Student: The target is a bacterial four helix bundle protein: MLEVVEDRKALSFEDLEVWQKSFAASIVVHKQSLLFPKMEQYALADQIRRASKSICANIAEGFVKQRMSRAEFKRFLSMALGSANEMLVWLKYCLELKYIDDDLCQSLASEYSSICKMLNVLHTKA

The starting minibinder is: MSEKAREVERLLASVRPGDKEGRDAALFVAWALMAEAEHDGDEALARLLERLSDEVDDRQPWNQ

Here is the predicted structure of the unmutated complex.
């Protein structure tokens, strides 16, 4: 077999679809939440911003440490999965209170459902 | 996707005996890409990645 010497680009969390989807969704959530009523800026809007970004942070934590044990890896995946499930609940409130329309709610719920499925597969395998 | 599978294969093949941290890091990436492939409906790639990861995963009796 030919041995090729090349600059190898290491795979990072930024290369993972589950992280990319989480990050893109969190940006949409952040921008939309700024349009919520002022009182919600200290309540529901703050909650969904924190939950959506927590997914990204916990996925990243699971992949940045070279010495991370499988138990620690699963723990970060659990926290990310919990936050993704929270987003599904918060989106129902956002829709019911008319802070987002049906199309946006369905789009975001679909994204967080996909994120949940990918995180669950990963958590189960680890 | 084919290129990422080749990178994972090379990454798993480069894990040296006794390097548990290197193995685990490679497994985490392989499992993440397997989950992605399943979600995308690419079952052939998902099964390939699962098979590659199983060959190096210490918890499988035949890998000890």
């Amino acid at each position: 077999m030919l041995e090729v010497v090349e600059d190898r680009k290491a795979l990072s969390f930024e290369d993972l679809e589950v992280w990319q989807k989480s990050f893109a969704a969190s940006i949409v959530v952040h921008k939309q939440s700024l349009l919520f009523p002022k009182m919600e800026q200290y309540a529901l809007a703050d909650q969904i911003r924190r939950a959506s970004k927590s997914i990204c942070a916990n996925i990243a934590e699971g992949f940045v440490k070279q010495r991370m044990s499988r138990a620690e890896f699963k723990r970060f995946l659990s926290m990310a999965l919990g936050s993704a499930n929270e987003m599904l609940v918060w989106l129902k409130y956002c829709l019911e209170l008319k802070y987002i329309d049906d199309d946006l709610c369905q789009s975001l719920a679909s994204e967080y459902s996909s994120i949940c499925k990918m995180l669950n597969v990963l958590h189960t395998k680890a | 996707m084919s290129e990422k599978a080749r990178e994972v294969e090379r990454l798993l093949a480069s894990v040296r005996p006794g390097d548990k941290e290197g193995r685990d890091a490679a497994l985490f990436v392989a499992w993440a890409l397997m989950a992605e492939a399943e979600h995308d409906g690419d079952e052939a790639l998902a099964r390939l990645l699962e098979r590659l990861s199983d060959e190096v995963d210490d918890r499988q009796p035949w890998n000890q």

Tutor: The structures and binding effects we discuss are all model predictions, so experiments might show something different.

Student: The first round is R59→D + Q60→P, in a binder loop. R59 lies against the target's R70 and hydrogen-bonds to the backbone of its K125 and A126, while Q60 has no lasting contact. What outcome would you anticipate?

Tutor: A large predicted improvement, so this becomes the parent sequence. Neither new residue holds a contact, and the binder's W31 loses touch with R70. Removing a positive charge beside R70 may help, as may stiffening the loop with proline, but their contributions can't be separated.

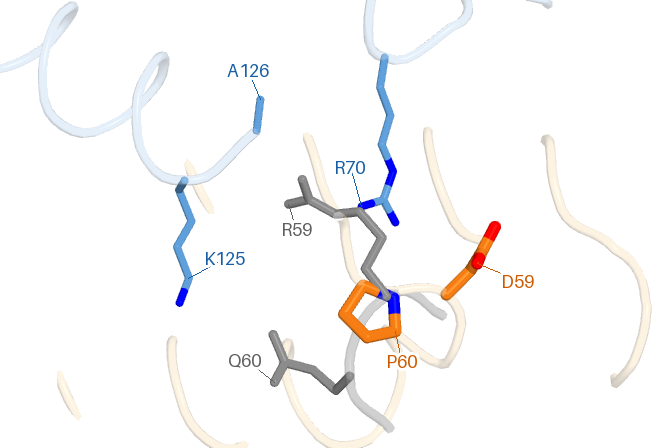
R59→D + Q60→P near target R70, K125 and A126, with old side chains gray, new ones orange and target residues blue. Throughout, dashed lines are the polar contacts of just the one model drawn; the text goes by what most predictions agree on, which may be fewer bonds.

Student: The binder's D59 has no steady partner on the target. Would D59→E count as affinity-maturing?

Tutor: Yes, predicted affinity rises, and E59 joins the parent sequence. It rests against the target's R70. Glutamate's extra carbon probably lets the negative side chain reach that arginine.

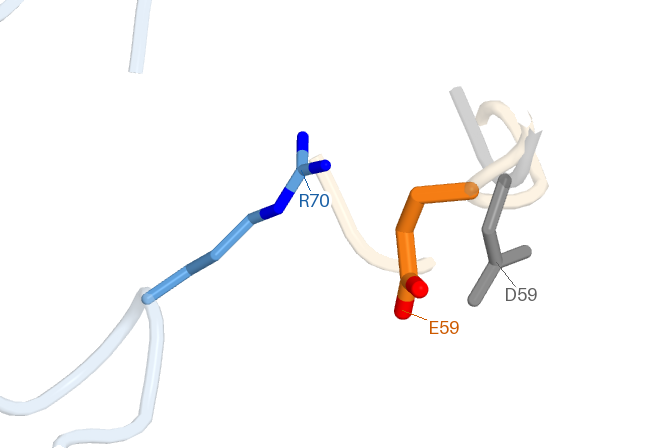
D59→E with target R70.

Student: Tell me what E21→L + E59→P does to affinity. E21, in the binder's second helix, forms a salt bridge with the target's R67, and E59 touches R70.

Tutor: It lowers predicted affinity sharply, and no reliable binding arrangement emerges. Both changes remove an acid beside a target arginine, and proline also restricts the loop, so either could be responsible.

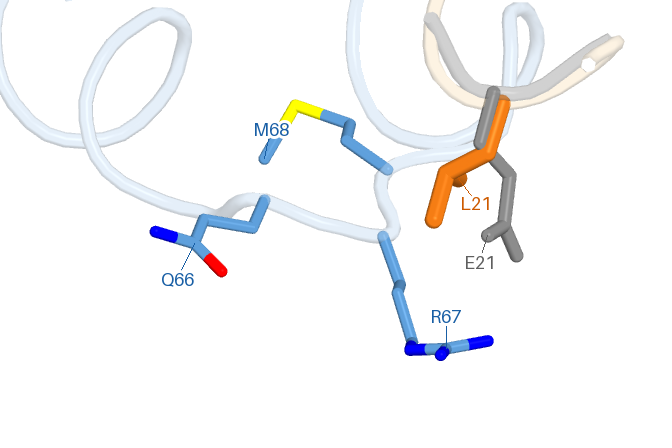
E21→L overlaid on the parent's pose, with target Q66, R67 and M68.

Student: The binder's D40, in the second helix, sits near the target's E17, negative beside negative. What would you expect from D40→Y?

Tutor: Essentially no change in predicted binding, so D40 stays. The tyrosine lies against E17 and hydrogen-bonds to it. That looks more comfortable, but the new contacts bring no clear benefit.

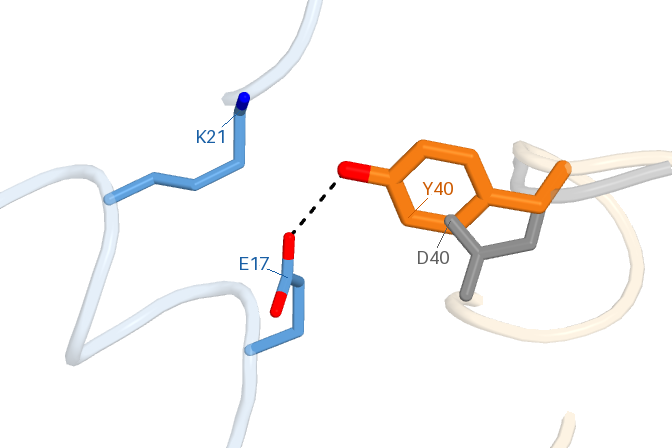
D40→Y with target E17 and K21.

Student: V29, on the same binder helix, touches the target's L11 and F63. Does V29→L mature affinity?

Tutor: Yes, in the predictions, and L29 enters the parent sequence. It has the same partners, so the larger leucine probably fills this hydrophobic patch better; it also suits a helix better than valine. Elsewhere, the binder's R10 now sits near the target's similarly charged R8.

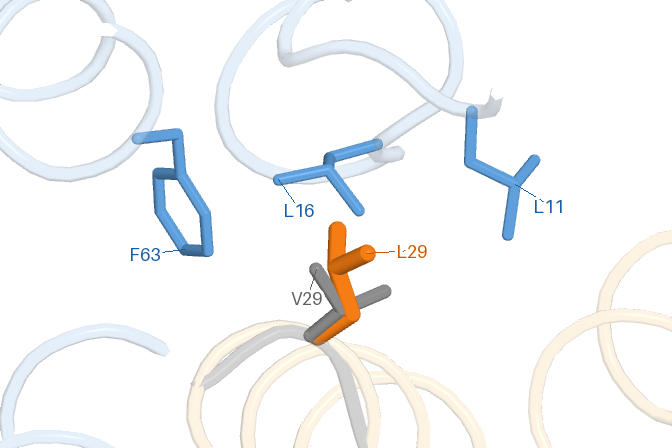
V29→L with target L11, L16 and F63.

Student: Next door, the binder's F28 nestles among the target's F63, M68, R70 and F73. What does F28→M do to affinity?

Tutor: It lowers computed affinity greatly, leaving no dependable pose. Methionine is hydrophobic too, but a flexible chain probably can't replace a flat, rigid ring among those aromatic neighbours.

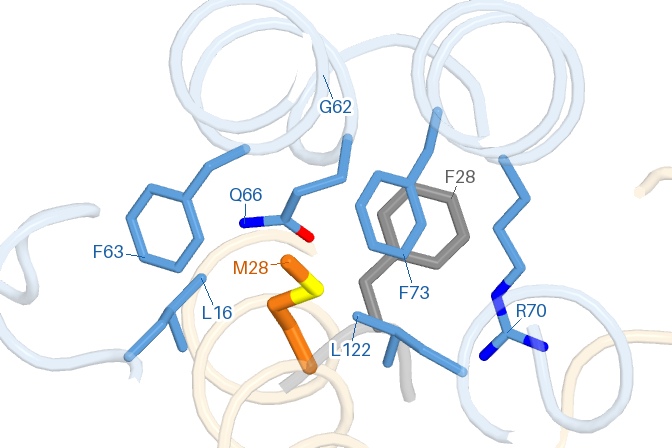
F28→M with target residues including F63, R70 and F73.

Student: L27, also in the binder's second helix, only grazes the target's R70. If you tried L27→D, what would you anticipate?

Tutor: A steep predicted decline, with no convincing complex. So faint a contact doesn't explain it. Leucine may support the binder's own fold, and aspartate is a poor helix former.

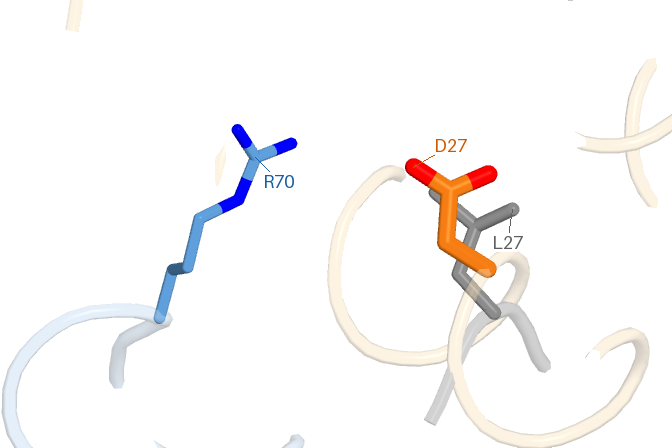
L27→D with target R70.

Student: The binder's A32, midway along that helix, sits against the target's L16, F63 and L122. Would A32→S be a maturing change?

Tutor: No, it badly erodes predicted affinity. The binder shifts, and serine loses F63, keeps L16 and L122, and hydrogen-bonds to the backbone of the target's E17 and V18. The binder's K4 gives up target L11 and D15 for a salt bridge with E17. A hydroxyl seems to suit this greasy spot poorly, even when it finds partners.

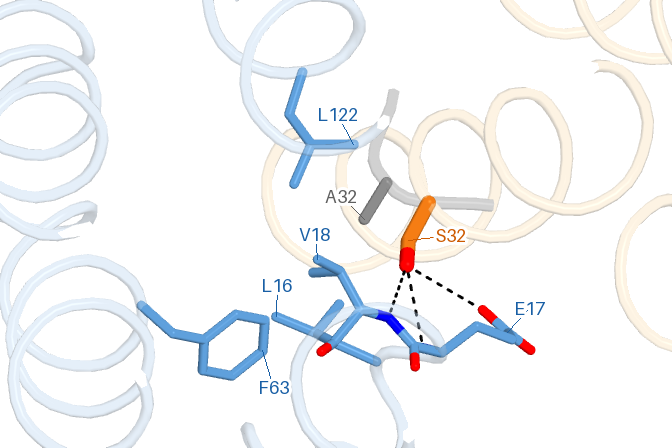
A32→S with target L16, E17, V18, F63 and L122.

Student: Tell me the effect of W31→Y + H39→R, both in the second helix. W31 covers the target's K125 and A126, while H39 touches its M118 and hydrogen-bonds to S114.

Tutor: Predicted affinity falls a long way, and the binder has no well-defined placement. Tyrosine offers less surface than tryptophan, and arginine may be too long for histidine's niche, but we can't tell which matters more.

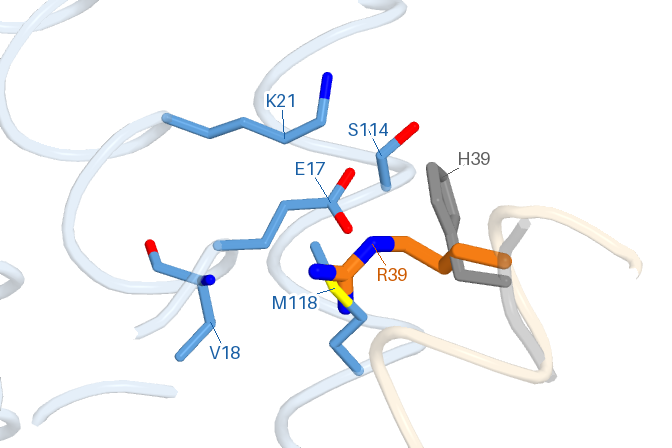
H39→R overlaid on the parent's pose, with target residues including K21, S114 and M118.

Student: The binder's R23, early in the second helix, is close to the target's R70, another positive charge. How would you expect R23→Y to turn out?

Tutor: A large decline in modelled binding, without a trustworthy pose. The contacts don't account for this, since an apparent repulsion is removed. Perhaps the arginine helps the binder's structure, or a ring fits badly here.

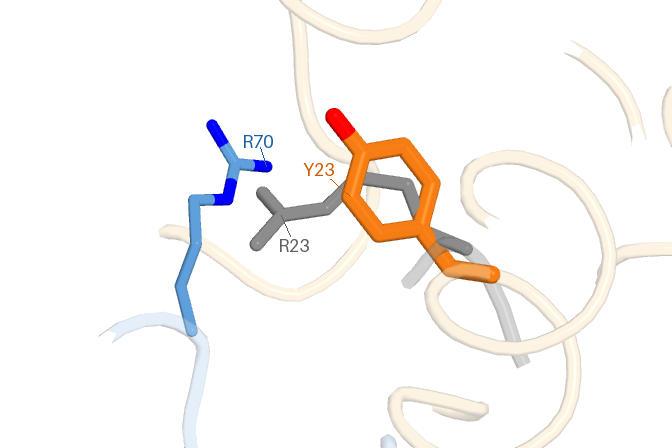
R23→Y with target R70.

Student: D54, in the binder's third helix, forms a salt bridge with the target's K125, and E59 leans on R70. Is D54→Y + E59→Q affinity-maturing?

Tutor: No, predicted affinity drops severely, and the docking becomes uncertain. Losing negative charge opposite a positive stretch of the target is a plausible cause, though neither change is tested alone.

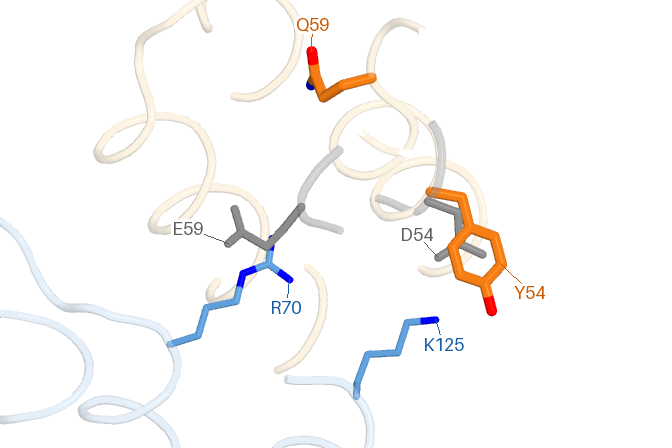
D54→Y + E59→Q overlaid on the parent's pose, with target R70 and K125.

Student: R10, in the binder's first helix, touches the target's R8 despite their matching charges. What does R10→I do to affinity?

Tutor: It leaves predicted affinity about unchanged, so R10 remains. Isoleucine makes no lasting contact with the target. The arginine pairing may matter little, or its packing and repulsion may cancel.

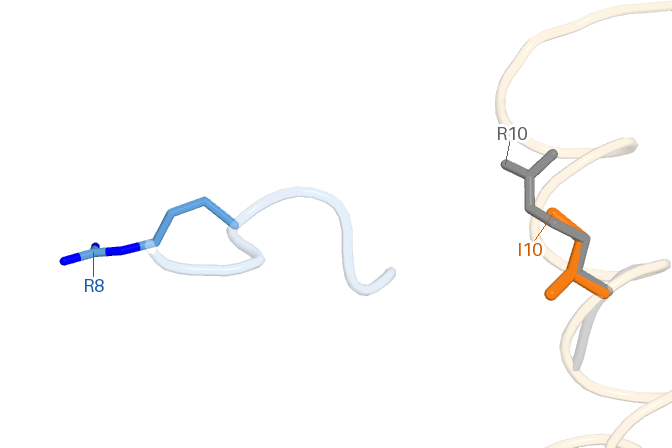
R10→I with target R8.

Student: What would you anticipate from R23→W + A32→V? In the parent sequence, R23 is near the target's R70, and A32 meets its L16, F63 and L122.

Tutor: A major predicted decline, with no settled binding mode. Branched valine may crowd the space that alanine fits. But an aromatic residue at 23 is already costly by itself, so this round doesn't establish valine's effect.

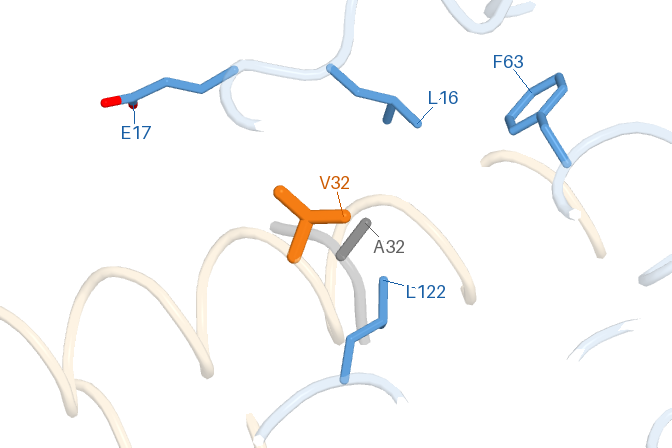
A32→V with target L16, E17, F63 and L122.

Student: In the binder's second helix, L29 contacts the target's L11 and F63, and E38 just brushes V121. Would L29→T + E38→A mature affinity?

Tutor: No, it erodes predicted affinity, though less drastically. T29 keeps L11 but loses F63, as does the binder's F28, and A38 has no steady contact. A smaller, more polar residue at 29 probably loosens the hydrophobic packing, consistent with leucine's advantage over valine, but E38→A may contribute.

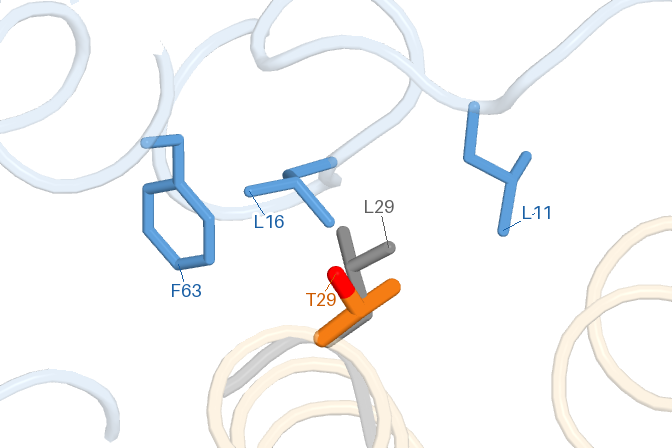
L29→T with target L11, L16 and F63.

Student: A35, on that same helix, rests on the target's M118 and V121. Tell me what A35→D does.

Tutor: It lowers expected affinity steeply, and no credible pose remains. Aspartate would press a charge against hydrophobic side chains, probably giving up water without gaining a partner.

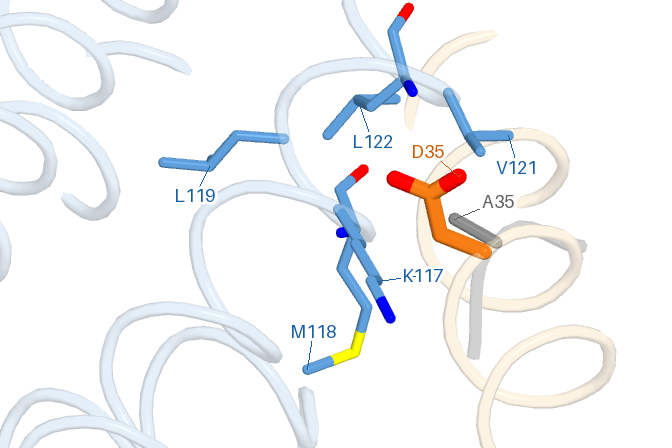
A35→D overlaid on the parent's pose, with target residues including M118, V121 and L122.

Student: E7, in the binder's first helix, forms a salt bridge with the target's R8 and touches its L11. What outcome would you expect for E7→K?

Tutor: Essentially no predicted change, so E7 is kept. Lysine retains the L11 contact, while the salt bridge goes and the binder's R10 no longer sits near R8. Charge pairing here seems to count for little.

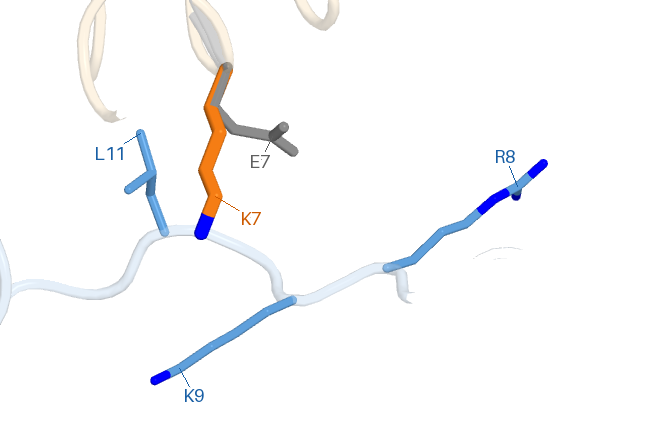
E7→K with target R8, K9 and L11.

Student: Which design comes out best overall?

Tutor: The parent sequence from round five, carrying V29→L + R59→E + Q60→P. Its interface is confidently modelled, and it is predicted to bind far better than the start: MSEKAREVERLLASVRPGDKEGRDAALFLAWALMAEAEHDGDEALARLLERLSDEVDDEPPWNQ

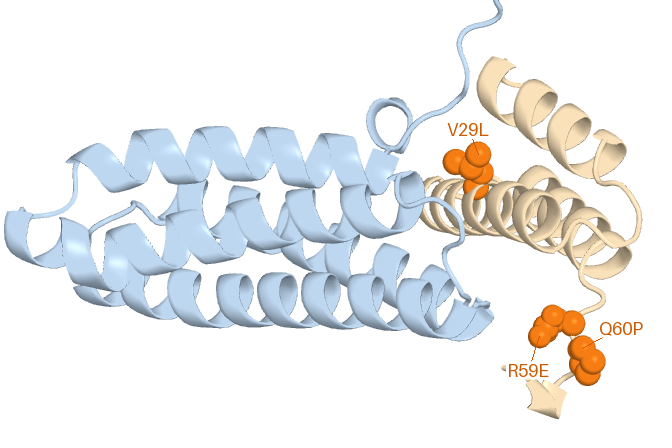
The final complex, with the target pale blue, the binder pale orange and side chains that differ from the start as orange spheres.

Student: So what does this target want from a binder?

Tutor: The predictions favor a closely fitted hydrophobic face on the binder's second helix. That means an aromatic ring at 28 against target F63 and F73, leucine at 29 against L11 and F63, and small nonpolar alanines at 32 and 35, facing L16, L122, M118 and V121. W31 and H39 are worth keeping, though they are only tested together.

Around that face, they favor acids opposite the target's positive residues, most clearly glutamate at 59 by R70, in a loop that also carries P60. Binder E21 by R67 and D54 by K125 fit the pattern, on evidence from paired changes only.

Avoid polar or charged side chains at 32 and 35, methionine at 28, aspartate at 27 and aromatics at 23. Binder positions 7, 10 and 40 tolerate the changes tried, so tidying every like-charge pair need not improve predicted binding.